# Tuning a minibinder against a Campylobacter Mop domain-containing protein

The target is a Mop domain-containing protein from Campylobacter.

Target sequence: MIRAKIVGILTKDDVSLFELKGLNLEANLFMLVLNEASKFALDDEIDLGFKSSDVILAKDKLSNSSLENELKCVIEAINFGEILSVISLKCGEIYFEAIISNHALKTMNIGENDEVFAYIKSTSIHISTQK

Starting minibinder: MNPEDREYVRRHVELGEKIVKKLKRKDVSKGERRYLKAILQIAIDRLKIYDPDYDASEFEKMLN

This is the structural model for those sequences.
Amino acid sequence: MIRAKIVGILTKDDVSLFELKGLNLEANLFMLVLNEASKFALDDEIDLGFKSSDVILAKDKLSNSSLENELKCVIEAINFGEILSVISLKCGEIYFEAIISNHALKTMNIGENDEVFAYIKSTSIHISTQK
Amino acid sequence: MNPEDREYVRRHVELGEKIVKKLKRKDVSKGERRYLKAILQIAIDRLKIYDPDYDASEFEKMLN
């Protein structure tokens, strides 16, 4: 779970884009917030979540993309399934998972202890209410 | 479902209902209709994070 500080809020009607600074990892983050911006202020600290199925992995850093959330990670483990594998990742102080097809995993030629970049869209990251 | 999850769901349902009302208007441009449907889809996806059994059928009708 990413812990982050709100450093920017841009709102039009009920749709907001939050800019956040990671507190337990080094990242500048962007998150779409629907109908909740009035509950928050700049400098508030919040927890962010995302689904493992929404994580995109790249071996090399992407440039000029709409993937606004970039996390520099190390692969800590791979749990192989028949078609899909669960990739355990460490980024700063956080741990999370990515679900990747075995075909993609082979094509990328990545494995345990490799450095990778994880990407999450601003529309796929959310405020976590888990405690 | 704890109170924070319930409030999160409620706020997204509230937005979904507002969007449905806007989509029923006959004067909504083609571009605004596409935008509203995109926001509605995201709202449905988010409310289901905490209420996966939510009956979103009324919202989903507006996406077709």

All structures and binding changes described here come from a computational model, and none is measured.

## The two helices and their target contacts

Given H to R at position 12, the first mutant is expected to fall short of the starting design in binding. In the binder's first helix, H12 rests against target L34 and E36. The arginine mutant cannot be placed reliably, so there is no evidence that its positive charge pairs with E36. The starting sequence remains the working design, which only an improvement replaces.

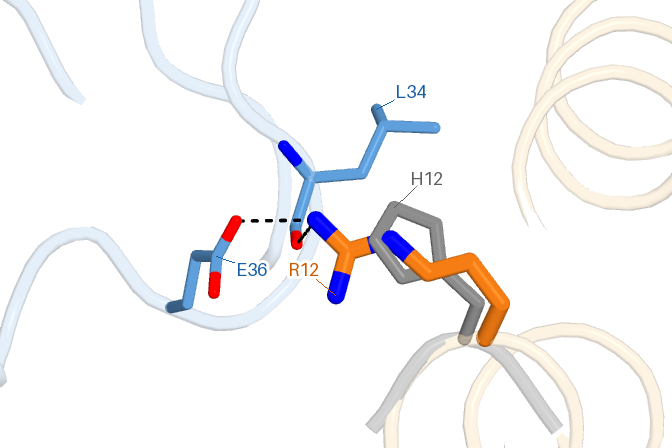
H to R at position 12 beside target L34 and E36, with the old side chain gray, the new one orange and target residues blue. The close-ups each come from a single predicted structure, whose polar contacts are dashed; a bond that most other predictions lack is treated as absent in the text.

The bottom line on Y to R at position 50 is that predicted binding is about the same. In the second helix, Y50 hydrogen-bonds to target T129, including its backbone. Arginine instead lies against T129 and bonds to the backbone of target I127, apparently an even trade.

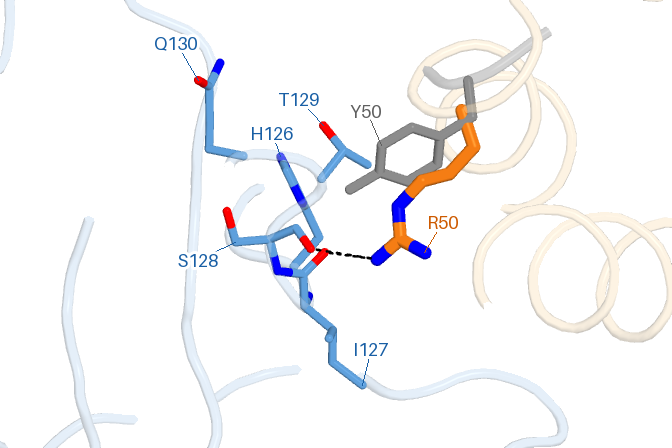
Y to R at position 50, with target H126 through Q130.

R to I at position 46 in the binder is expected to lower affinity. R46 reaches from the second helix to hydrogen-bond with the backbone of target L32, T123 and I125. Isoleucine's side chain cannot donate such bonds, a likely reason for the loss, although the mutant's pose is uncertain.

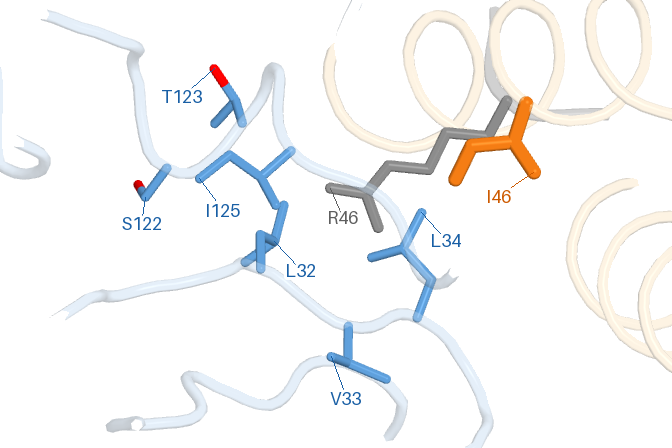
R to I at position 46, with target residues including L32, T123 and I125.

With I to M at position 49, the mutant is predicted to associate about as readily as the working design. Methionine keeps isoleucine's contact with target H126 and also reaches target K51. Meanwhile, binder Y50 loses its hydrogen bonds to target T129, which may cancel any gain.

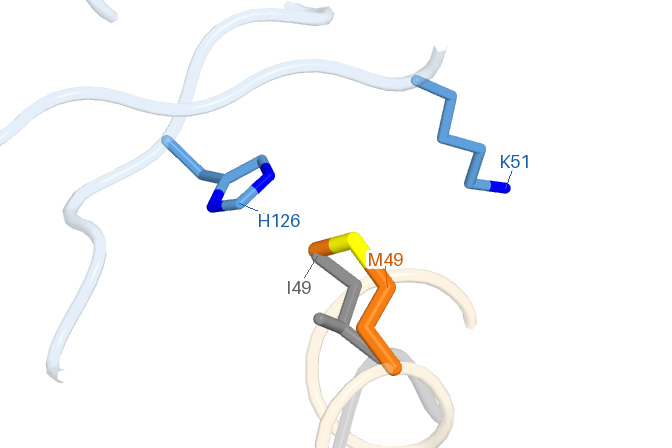
I to M at position 49, with target K51 and H126.

Applied to this binder, R to Q at position 11 is predicted to be neutral. Both residues hydrogen-bond with target N35 and lean on target E36 and K39. Glutamine removes a positive charge close to K39, but this brings no evident benefit.

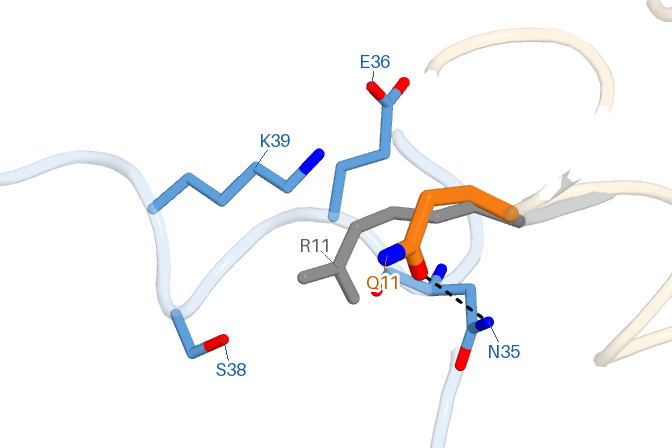
R to Q at position 11, with target N35, E36, S38 and K39.

I to S at position 49 is worth a look, because it hardly moves predicted binding. Serine gives up the packing against target H126 and only grazes target K51, while binder H12, R46 and Y50 also shed contacts. These losses do not explain the unchanged outcome, which suggests that position 49 contributes little.

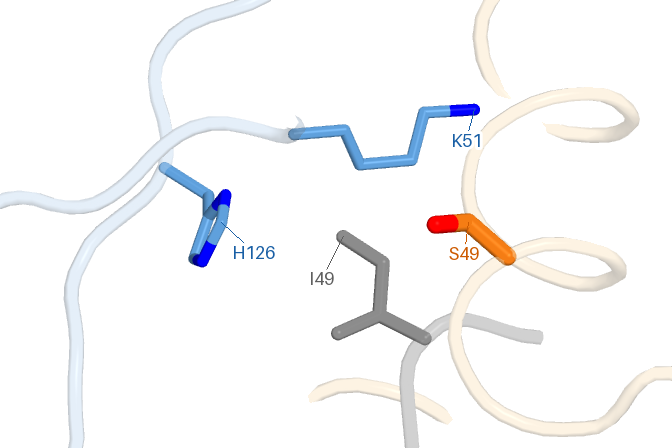
I to S at position 49, with target K51 and H126.

## Around target V15, L34 and T123

Given I to F at position 39, the mutant is expected to bind less well than the working design. Binder I39 makes a hydrophobic contact with target V15. A rigid aromatic ring may be too bulky here, though there is no dependable mutant structure to confirm it.

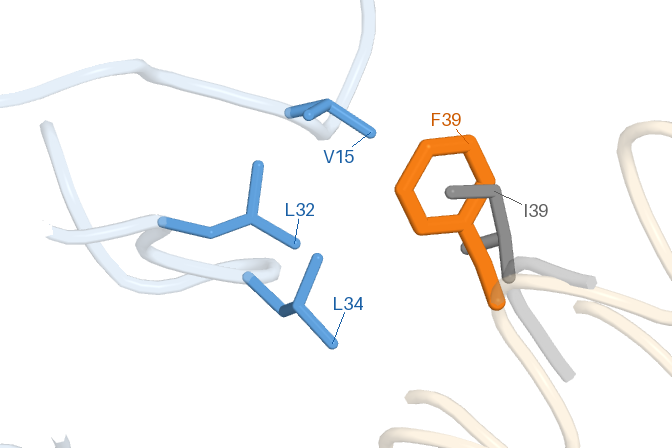
I to F at position 39, with target V15, L32 and L34.

For L to R at position 15, the prediction comes down to poorer binding. Binder L15 nestles against target D14, L34 and N35. Arginine could in principle pair with D14, but the model settles on no clear arrangement. Putting a charge beside the nonpolar L34 plausibly costs more than it offers.

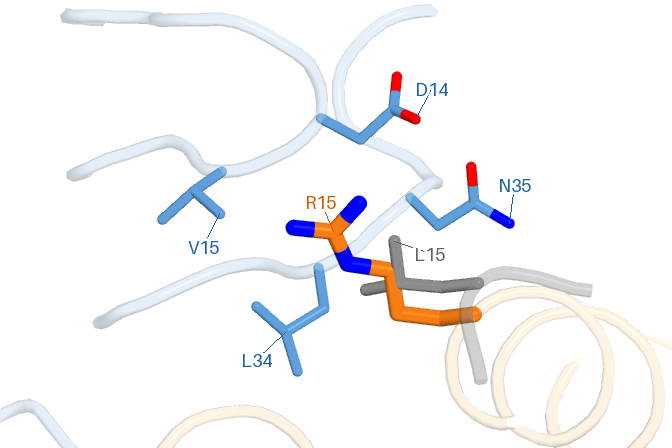
L to R at position 15, with target D14, V15, L34 and N35.

A to Y at position 43 in the binder is expected to lower affinity sharply. A43, in the second helix, only brushes target L34, and the tyrosine mutant has no trustworthy placement. A light contact need not mean spare room: the large ring may crowd the interface or disturb the binder's own packing.

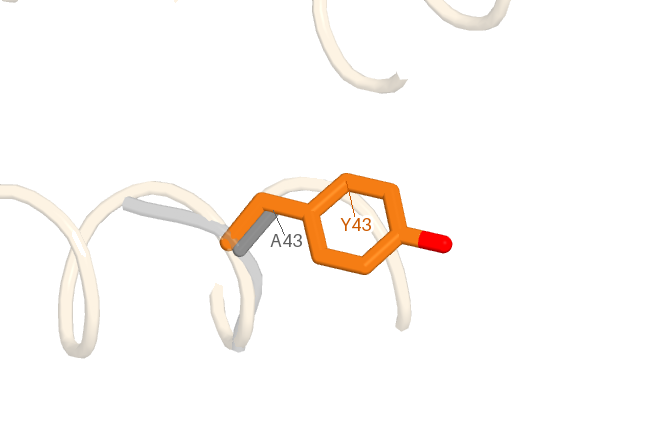
A to Y at position 43, with the old binder laid onto the new pose.

The mutant carrying A to F at position 38 is predicted to associate more readily than the working design. Alanine has no consistent partner on the target, whereas phenylalanine reaches target T123. The added packing appears to outweigh the loss of binder I42's contact with target L32 and of binder R46's bond to the T123 backbone. F38 joins the working design.

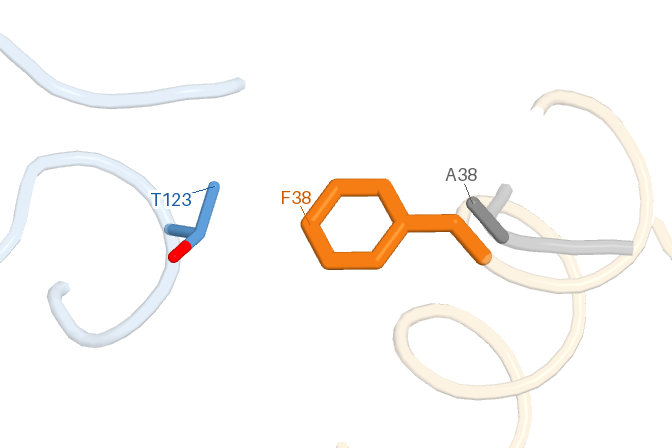
A to F at position 38, with target T123.

Applied to this updated binder, I to V at position 42 is predicted to be neutral. Valine, one carbon smaller, still meets target L34 but no longer reaches target T123, so that contact seems dispensable. The working design keeps I42.

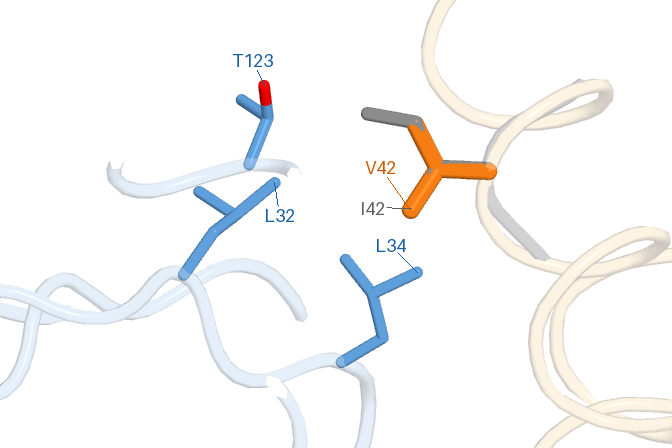
I to V at position 42, with target L32, L34 and T123.

## Around target L34, E36 and K39

Y to S at position 8 deserves a look, because it greatly improves predicted binding. Tyrosine lies against target E36, while serine's hydroxyl hydrogen-bonds to it. Binder E7 also comes to rest on target K39, although binder Y50 loses its bond to the backbone of target T129. Removing the ring may let the first helix settle more favorably. S8 is carried forward alongside F38.

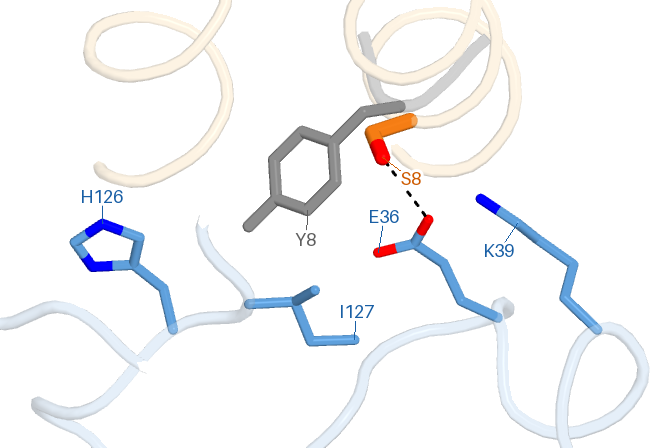
Y to S at position 8, with target E36, K39, H126 and I127.

Given E to D at position 7, the mutant is expected to roughly equal the working design. Aspartate turns the packing against target K39 into a salt bridge, but sits near the negative charge of target E36. Binder R11 also approaches the like-charged K39, and binder L15 loses touch with target N35. The gain and the costs may balance, and E7 stays.

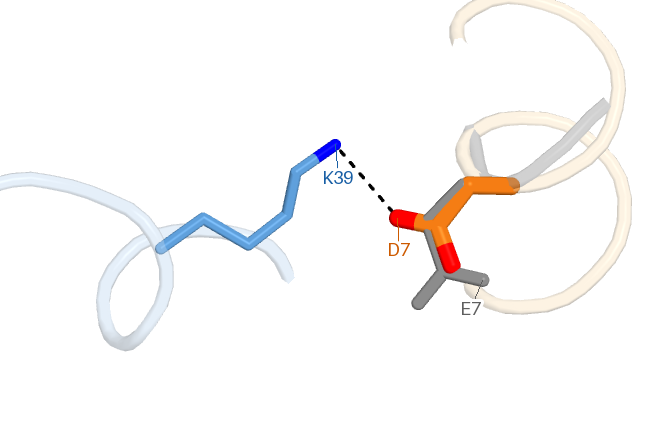
E to D at position 7, with target K39.

The verdict on I to V at position 42, now with S8 present, is that computed binding is essentially unaffected. As before, valine retains the contact with target L34 and gives up target T123. The substitution is not kept.

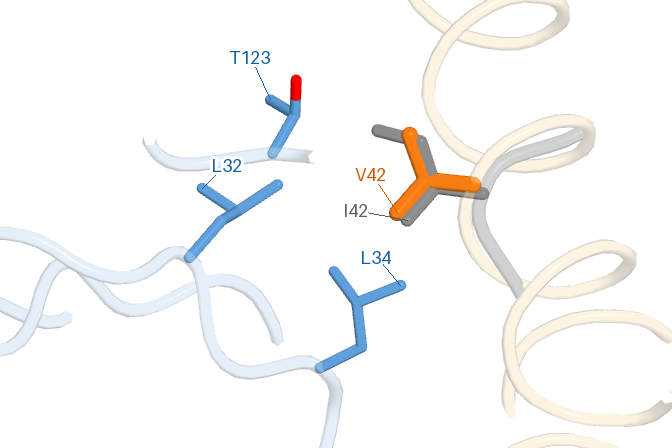
I to V at position 42, with target L32, L34 and T123.

S to Q at position 8 in the binder is expected to reduce affinity greatly. Glutamine loses the hydrogen bond to target E36 and merely skims target I127 and T129. Binder E7, H12 and I39 lose their packing against target K39, E36 and L34, respectively, and binder R11 nears the positive K39. The spread of changes suggests a poorer fit well beyond the substituted site.

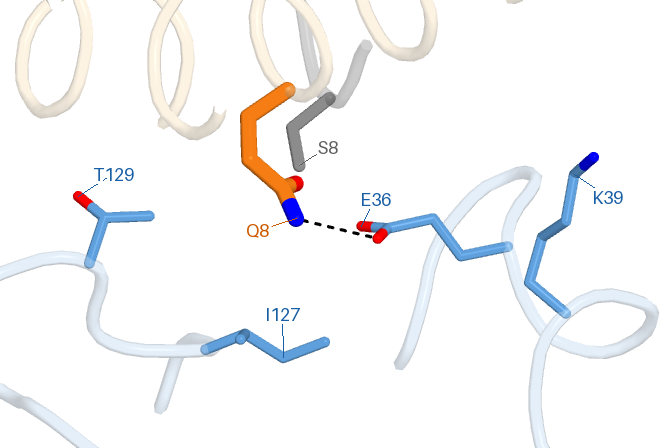
S to Q at position 8, with target E36, K39, I127 and T129.

With G to A at position 16, the mutant is modelled as associating about as readily as the working design. Neither residue makes a lasting contact with the target. Alanine generally favors a helix more than glycine does, but that yields no predicted binding gain here.

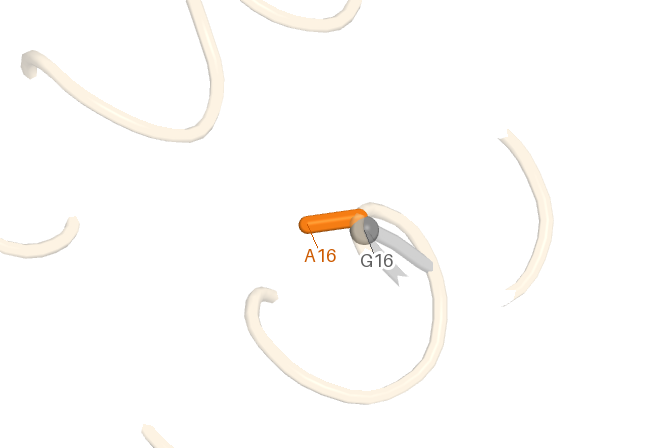
G to A at position 16 of the binder.

Applied to the working design, S to E at position 8 is predicted to be neutral. Like glutamine, glutamate loses the bond to target E36 and only grazes target I127 and T129, and binder E7 and H12 again lose packing. Neither small size nor that hydrogen bond is therefore a strict requirement. A new salt bridge from binder R10 to E36 may compensate, but like charges also draw together nearby, and the contacts do not fully explain the difference from glutamine. S8 stays.

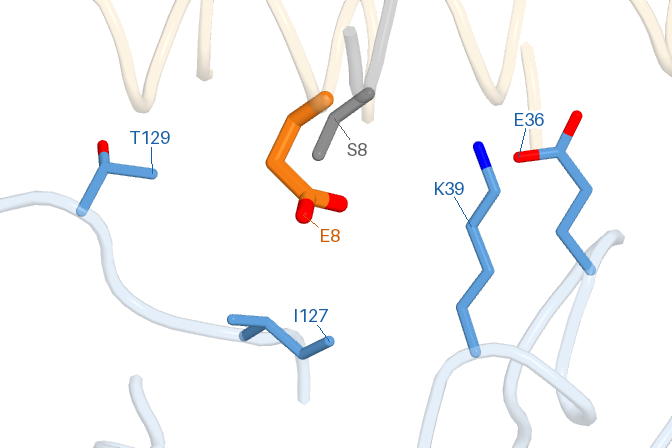
S to E at position 8, with target E36, K39, I127 and T129.

R to Y at position 11 merits attention, because it impairs predicted binding. Tyrosine keeps the hydrogen bond from its own backbone to target N35 and lies against target N35, E36 and K39. However, arginine's bonds to the N35 backbone and to target S38 disappear. Those polar contacts seem to matter more than the salt bridge that binder E7 gains with K39.

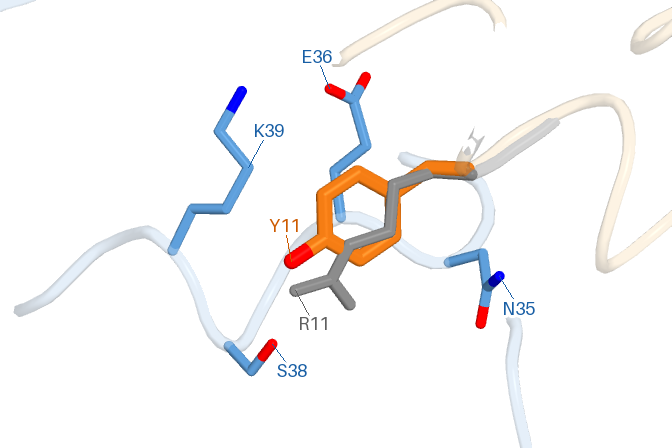
R to Y at position 11, with target N35, E36, S38 and K39.

## The whole interface

The best design combines A to F at position 38 with Y to S at position 8. It is predicted to bind far better than the starting design, and its interface is modelled with confidence.

Final sequence: MNPEDRESVRRHVELGEKIVKKLKRKDVSKGERRYLKFILQIAIDRLKIYDPDYDASEFEKMLN

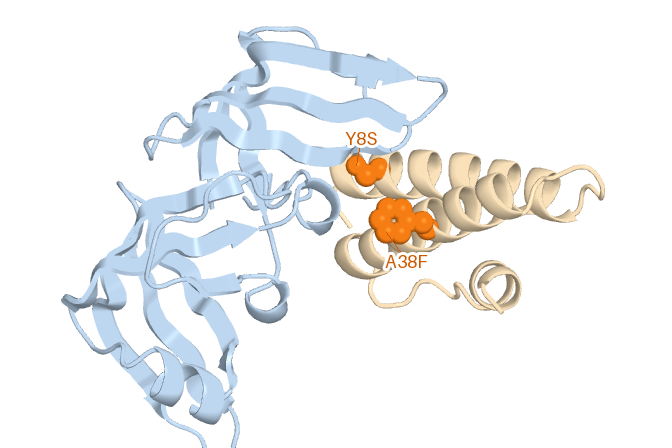
The final complex, with the target pale blue, the binder pale orange and side chains that differ from the start as orange spheres.

The predictions favor a binder that covers target V15, L34 and T123 with well-fitted, mostly nonpolar side chains: H12, L15, F38, I39, and isoleucine or valine at position 42. An aromatic ring helps at position 38, but phenylalanine at 39 and especially tyrosine at 43 are disfavored, as is arginine at 12 or 15.

Around that patch, they favor hydrogen-bonding side chains: arginine at position 46 for the target's backbone, and arginine or glutamine at 11 for target N35. Isoleucine at 46 and tyrosine at 11 are best avoided. At position 8, near target E36, serine or glutamate is preferred over tyrosine or glutamine.

Binder positions 7, 16, 49 and 50 tolerate the substitutions tried. The modelled interface also includes polar links from binder N2 and D5 to target T129, binder E14 to target N35, and binder K18 to target D14, whose importance remains untested.